# Design review: a minibinder for a HIT domain-containing protein

The starting design is a 64-residue minibinder with three strands followed by a helix. Modeling finds no reliable placement for it on its target, a HIT domain-containing protein from Alphaproteobacteria. All structures here are computed, and every binding outcome is a prediction rather than a measurement.

Target sequence: MIQSPNDFSLDPRLAGDTIPLGDFPLSRVLMMDECRYPWVILVPRRDRLIELTDLSEAETETLWGELRQTSAAIASLGTKLNVGALGNVVAQLHIHVIARTPGDPAWPGPVWGHSPRQPWPDAQARDARAAELRARLGLAAATK

Starting design: GFRVEYFPEDYTDKKGRKKKAVDLFVYDENGKKKGPFSMKVPPDASEEEIERLVREKAREELSR

Folding the sequences together gives this model.
């Protein structure tokens, strides 16, 4: 463990739009509840992070490894990855990794600003995709 | 029945004391999300004790 988290709390807007997949050593890992694109979000579990430069050098190295792992895990769900951190609406530092395919709804533009999120209409299908992504990422969440 | 996914987090407060908190994601019988919620648990709580406390918290939240 690189460092104990300091009172980390996930922003409610991120939590509301996502399904938790599990935790890497640094990041809480989320699936965007969005049926058109395979979409993972990493949220470093440190209090008060806004920008990448708020991370220590060690935390930055860990995050980069987690991003590479995530990218490798979902690359085959599309033909191109988009990776980005925006933060204009939810300021808490979170990094998106999205598998894109020519002809997907926003192609060739970014998904941000294109159209409203389309949640999975069927909770069982949503949860099946979450389970698939967990398996690809090597994650488990505690479930009761 | 309901389902809960939970994430224990160990941390150290500013006075160096070990603490433990749990983030919960609660789903009702139809799969609809409620949460996230957070709760503090004893830092030495066993997995069984955490599970009991988490399920108790989840039932409480679903009754609101």
């Amino acid at each position: 463990m690189i460092q104990s988290p300091n009172d980390f709390s996930l922003d409610p807007r991120l939590a509301g739009d996502t399904i938790p997949l599990g935790d890497f050593p640094l990041s809480r890992v989320l699936m965007m509840d969005e049926c058109r694109y395979p979409w993972v979000i990493l949220v470093p579990r440190r209090d008060r992070l806004i920008e990448l430069t708020d991370l220590s050098e060690a935390e930055t190295e860990t995050l980069w490894g987690e991003l590479r792992q995530t990218s490798a895990a979902i690359a085959s769900l599309g033909t191109k990855l988009n990776v980005g951190a925006l933060g204009n609406v939810v300021a808490q530092l979170h990094i998106h990794v999205i598998a894109r395919t020519p002809g997907d709804p926003a192609w060739p533009g970014p998904v941000w600003g294109h159209s409203p999120r389309q949640p999975w209409p069927d909770a069982q299908a949503r949860d099946a995709r979450a389970a698939e992504l967990r398996a690809r990422l090597g994650l488990a969440a505690a479930t009761k | 029945g309901f389902r809960v996914e939970y994430f224990p987090e160990d941390y150290t407060d500013k006075k160096g004391r070990k603490k433990k908190a749990v983030d919960l994601f609660v789903y009702d019988e139809n799969g609809k999300k409620k949460g996230p919620f957070s709760m503090k648990v004893p830092p030495d709580a066993s997995e069984e004790e955490i599970e009991r406390l988490v399920r108790e918290k989840a039932r409480e939240e679903l009754s609101r």

Each step mutates the parent, meaning the best design up to that point. Residues belong to the binder unless labeled as the target's.

## The first two strands and the helix

Step 1 changes V to A at position 4, D to N at position 23 and E to D at position 51. Modeling suggests that together they loosen binding. They lie in the first strand, second strand and helix, respectively, but neither design docks reliably, so contacts offer no explanation. The parent stays.

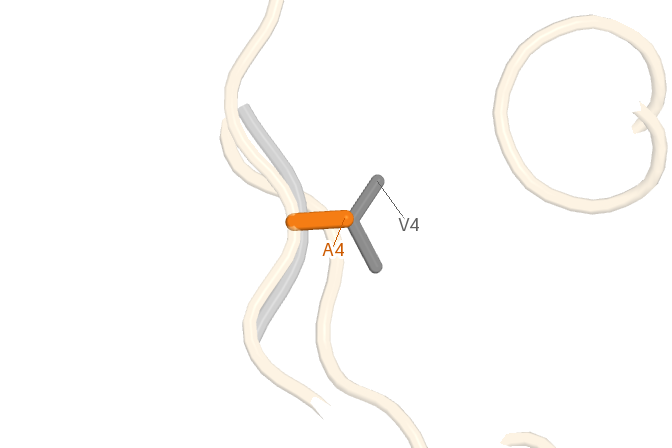
V to A at position 4, with no target residue near enough to draw; close-ups show old side chains in gray, new ones in orange and target residues in blue. Each close-up shows one of several predicted models, with close polar atoms joined by dashes; the text follows the consensus of the predictions, so the two can differ.

Step 2 changes D to E at position 10, in the first strand, and R to K at position 55, in the helix. The variant is predicted to perform about on par with the parent. Both mutations preserve charge, the placement remains uncertain, and neither is kept.

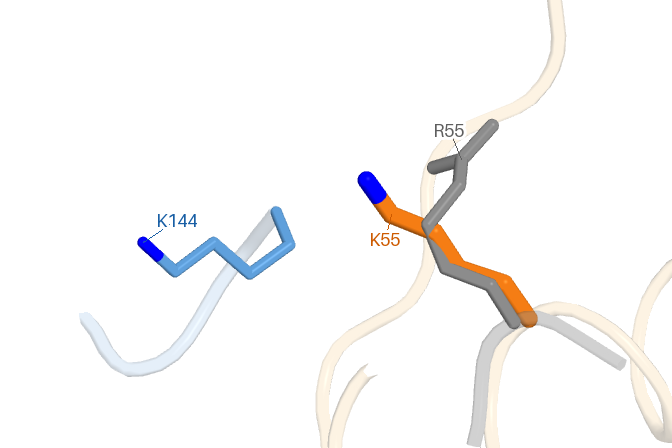
R to K at position 55, with target K144.

Step 3 changes Y to M at position 11, in the first strand. The mutation boosts predicted affinity. The binder now takes a definite pose, with M11 against target D7. A flexible side chain may fit here more easily than a ring, though there is no earlier pose to compare. M11 carries forward.

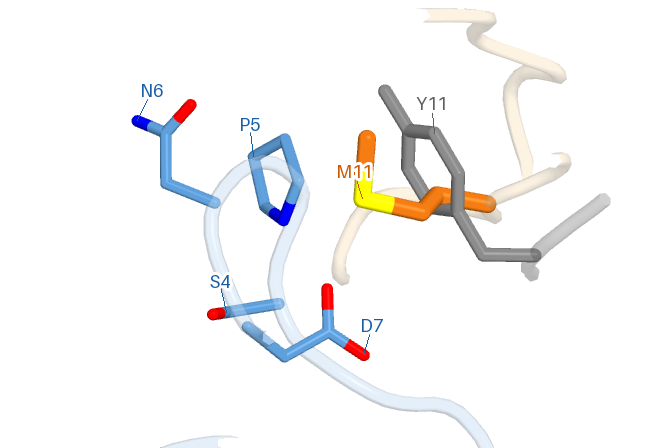
Y to M at position 11, with target S4, P5, N6 and D7.

Step 4 changes Y to H at position 6, in the same strand. Its modeled effect is to weaken binding. Y6 rests against target K144, whereas the histidine variant has no dependable pose. The smaller, more polar ring may be a poorer partner for that lysine. Y6 stays.

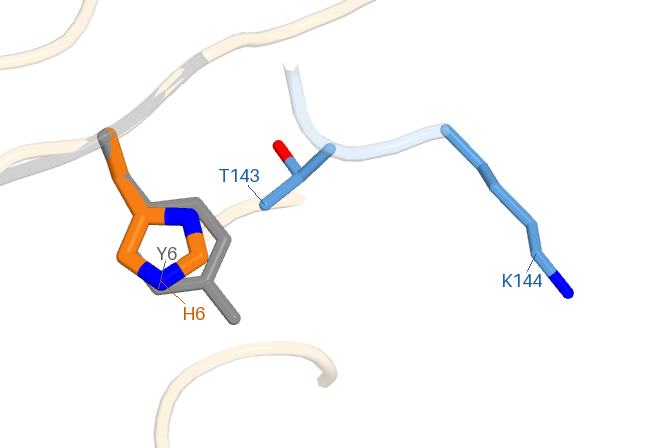
Y to H at position 6, with target T143 and K144.

## The sheet facing target residues 9 to 30

Step 5 changes P to I at position 8, D to E at position 23 and P to T at position 36, one in each strand. The modeled complex suggests tighter binding. Position 8 has no consistent contact before or after. Position 23 trades a salt bridge with target R28 for a hydrogen bond to target S9, and position 36 keeps target A15 but leaves target P12. K33 stops touching target I19, while E9 no longer sits near the like-charged target D23. Reduced repulsion may help, as may removing prolines from strands, but no mutation is isolated. All three carry forward.

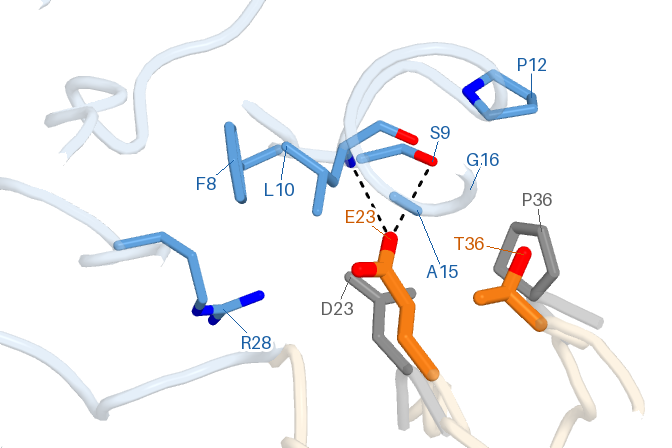
D to E at position 23 and P to T at position 36, with target S9, P12, A15 and R28.

Step 6 changes F to W at position 25, in the second strand. The variant is predicted to outperform the parent. W25 keeps the contacts with target A15 and P20 and also reaches target L10, while Y6 gains contact with target T143. The larger ring probably covers this nonpolar patch more fully. W25 is kept.

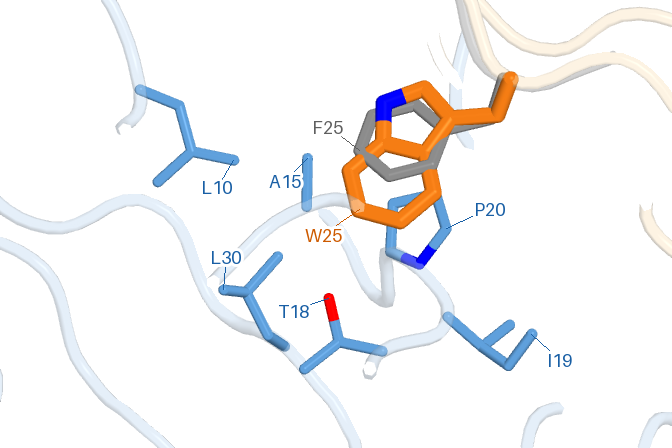
F to W at position 25, with target L10, A15, P20 and L30.

Step 7 changes E to S at position 9, T to P at position 36 and K to L at position 40. These mutations severely compromise predicted affinity. In the first strand, serine gives up the salt bridge from E9 to target R28. In the third, P36 still touches target A15 and position 40 remains without a stable contact. The binder shifts: K33 meets target I19, but E5, Y6 and F7 lose target P20, T143 and A142, respectively. The lost charge pair is a plausible cause, though untested alone. The parent stands.

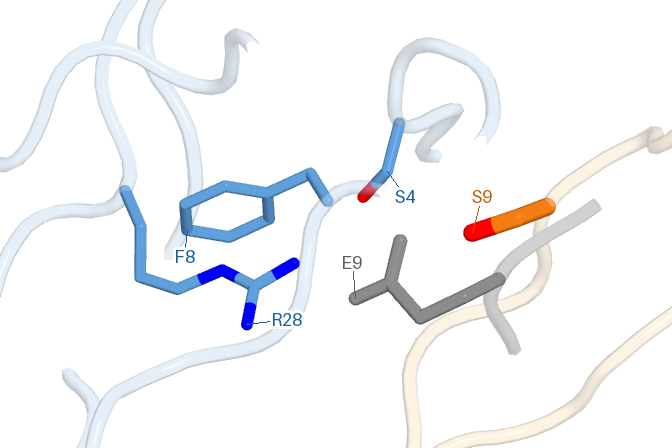
E to S at position 9, with target S4, F8 and R28.

## The first strand and the loop beyond it

Step 8 changes E to D at position 5 and F to G at position 7. Their computed effect is to weaken binding greatly. In the parent, E5 touches target P20 and A142 and pairs with target R134, while F7 lies across target P20, G22, D23, R28 and A142. The variant cannot be placed reliably. Shortening the acid and removing the ring probably strip away much of this strand's support, in unknown shares. Both mutations are dropped.

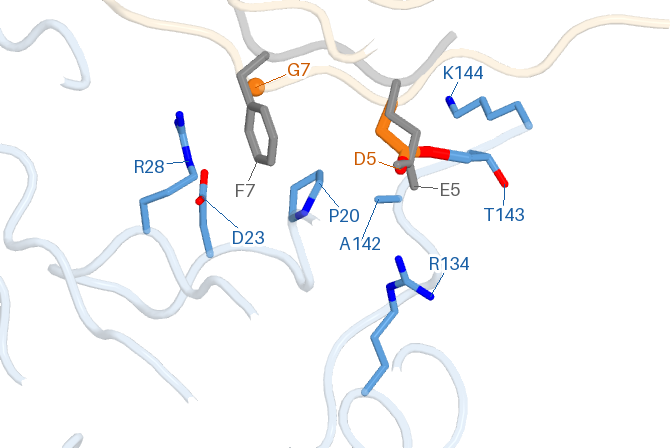
E to D at position 5 and F to G at position 7, with target P20, R28, R134 and A142.

Step 9 changes V to Q at position 4. The modeled complex points to looser binding. V4 only grazes target T143 and K144, whereas glutamine settles against target K144, so the contacts do not explain the loss. Valine's preference for strands may matter. V4 stays.

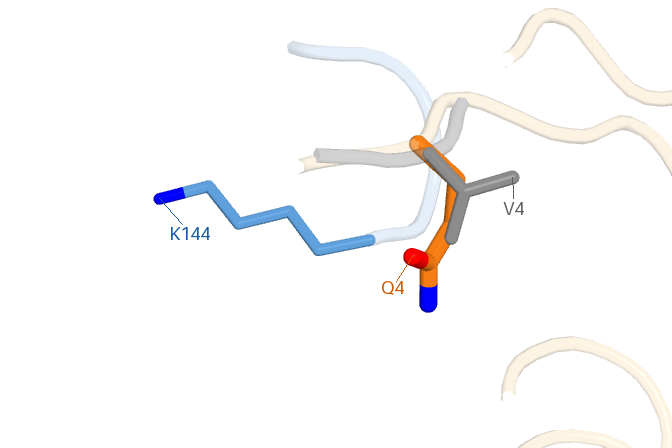
V to Q at position 4, with target K144.

Step 10 changes K to Y at position 14, in a loop. The variant is predicted to perform far worse than the parent. K14 has no lasting target contact, and tyrosine adds one with target I2. That does not account for the drop, but it shows that an added contact need not help. K14 stays.

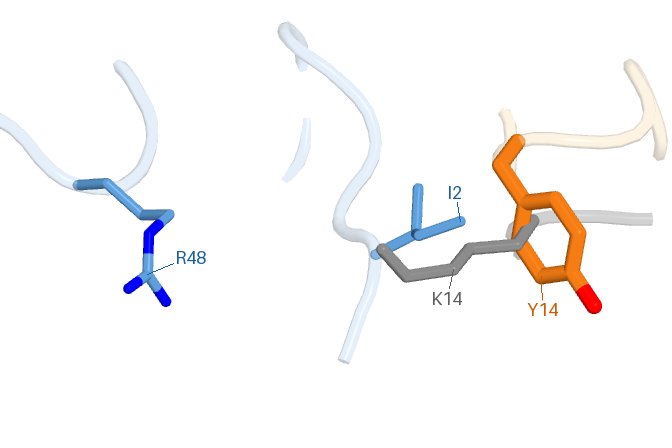
K to Y at position 14, with target I2 and R48.

## The middle of the sheet and its edges

Step 11 changes W to L at position 25 and K to L at position 33. The pair sharply reduces expected affinity. In the parent, W25 covers target L10, A15 and P20, and the loop residue K33 hydrogen-bonds to the backbone of target A15, G16 and T18. Leucine offers less surface than tryptophan and cannot replace lysine's hydrogen bonds, which may be why no clear pose remains. Neither mutation is kept.

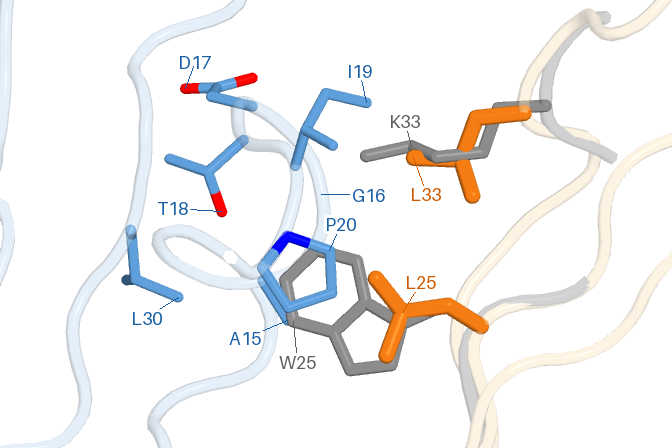
W to L at position 25 and K to L at position 33, laid onto the parent's pose, with target A15, G16, T18 and P20.

Step 12 changes E to H at position 23. Its predicted effect is to weaken binding. In this parent, E23 hydrogen-bonds to target S9 and the backbone of target L10, and forms a salt bridge with target R28. Histidine merely leans on target S9, and Y6 loses target T143. Giving up those polar links without replacement is the likely cost. E23 stays.

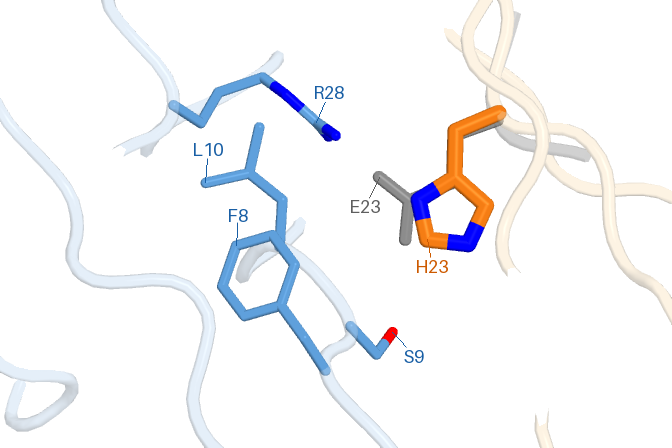
E to H at position 23, with target F8, S9, L10 and R28.

Step 13 changes Y to N at position 6. The modeled complex suggests essentially unchanged binding. Position 6 leaves target T143, touches target K144 and forms a backbone-to-backbone hydrogen bond with target A142. R3 and E5 gain target T143, and R55 bonds to the backbone of target K144. However, E23 loses its hydrogen bond to target S9, and Y27 loses target R126. These exchanges may cancel out, and the parent is retained.

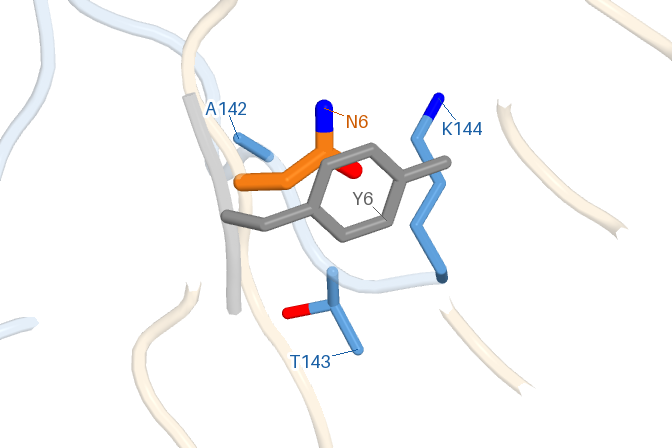
Y to N at position 6, with target A142, T143 and K144.

Step 14 changes F to L at position 7 and E to K at position 23. The variant is predicted to do better than the parent. L7 has a smaller footprint, touching target G22 and R28. K23 gives up target S9 and R28, but keeps the hydrogen bond to the backbone of target L10 and lies against that residue. Meanwhile, E9 gains a hydrogen bond to target S9, and the I8 backbone gains one to target R28. Neighbors thus appear to take over the partners of E23, which does not happen with histidine. Neither mutation can be credited alone, and both carry forward.

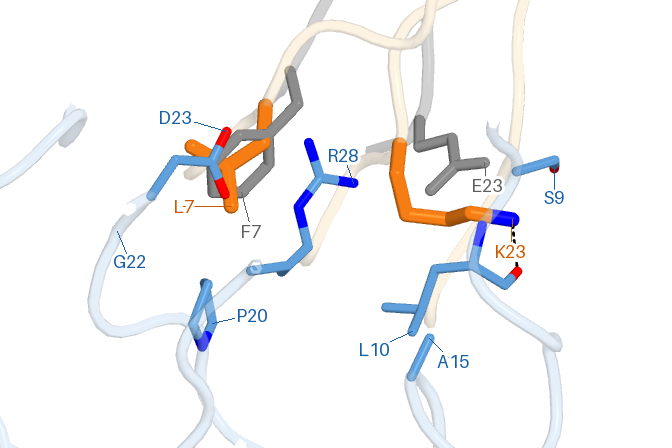
F to L at position 7 and E to K at position 23, with target S9, L10, G22 and R28.

Step 15 changes K to E at position 33. The mutation heavily compromises predicted affinity. K33 hydrogen-bonds to the backbone of target G16 and T18, and the variant has no settled pose. Glutamate cannot donate to backbone carbonyls and probably repels them. K33 stays.

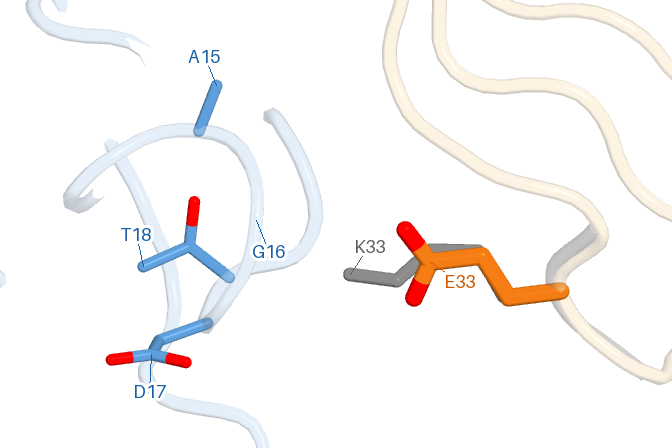
K to E at position 33, laid onto the parent's pose, with target A15, G16, D17 and T18.

Step 16 changes W to A at position 25 and K to S at position 33. Their modeled effect is much weaker binding. In this parent, W25 contacts target L10, A15, P20 and L30 and hydrogen-bonds to the backbone of target A15 and T18. Alanine removes the ring, and serine is probably too short to reach the partners of K33. The placement again becomes uncertain, and the parent stands.

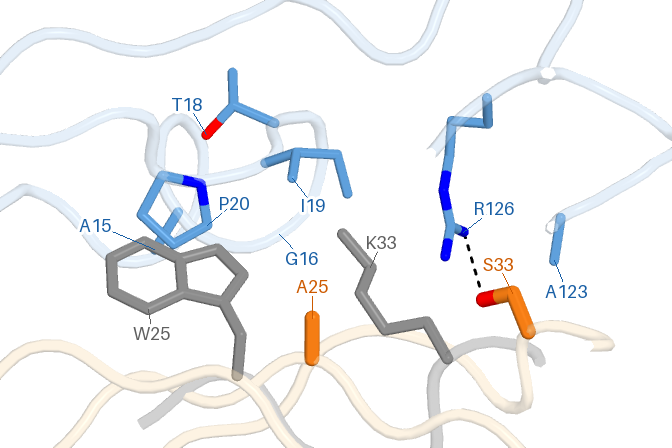
W to A at position 25 and K to S at position 33, with target A15, G16, T18 and P20.

## The target's N-terminal loop

Step 17 changes D to F at position 10. The modeled complex suggests that this tightens binding. The backbone pairing with target F8 persists, and the new ring rests on target P5. K18 gains a salt bridge with target D7 and a hydrogen bond to the backbone of target P5, while E9 loses contact with target F8. Aromatic rings suit proline, and removing the acid may free K18 to face the target. F10 is kept.

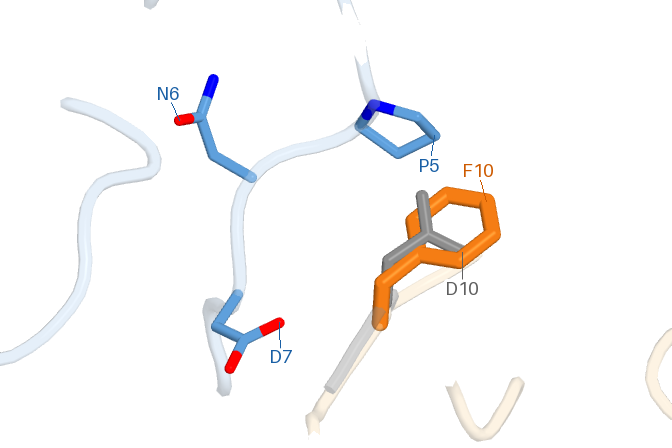
D to F at position 10, with target P5, N6 and D7.

## The whole interface

The step 17 design is the best overall. It has a confidently modeled interface and is predicted to bind far better than the start, from which it differs by L7, I8, F10, M11, K23, W25 and T36.

Final design: GFRVEYLIEFMTDKKGRKKKAVKLWVYDENGKKKGTFSMKVPPDASEEEIERLVREKAREELSR

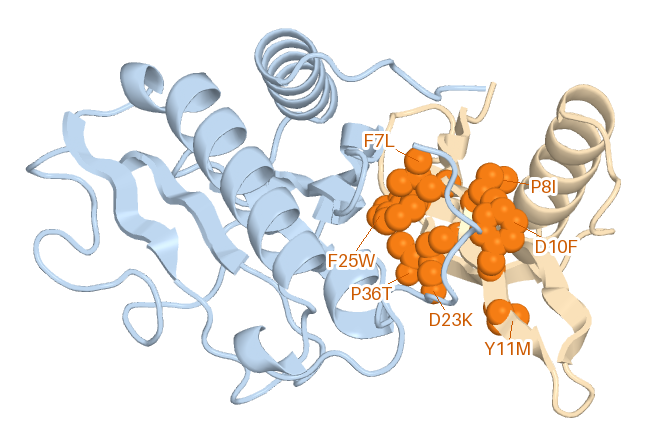
The final complex, with the target in pale blue, the binder in pale orange and side chains that differ from the start as orange spheres.

The predictions favor a large aromatic at position 25, with tryptophan covering target L10, A15, P20 and L30. Beside it, they favor a long, positive hydrogen-bond donor at position 33, reaching the backbone of target G16 and T18.

Along the first strand, the favored design pairs the acids E5 and E9 with target R134 and R28, and sets the hydrophobic L7 and F10 against target P20 and P5. Of these, only F10 is supported by a single mutation. Backbone hydrogen bonds from V4, I8, F10 and T12 also hold this strand to the target. At position 23, glutamate and lysine both reach the backbone of target L10, with lysine favored in combination with L7. Position 6 accepts tyrosine or asparagine.

The predictions argue against an acid at position 33, tyrosine at 14, glutamine at 4 and histidine at 6 or 23. They also disfavor shrinking positions 25 and 33 together or 5 and 7 together, and suggest caution in removing the acid at position 9.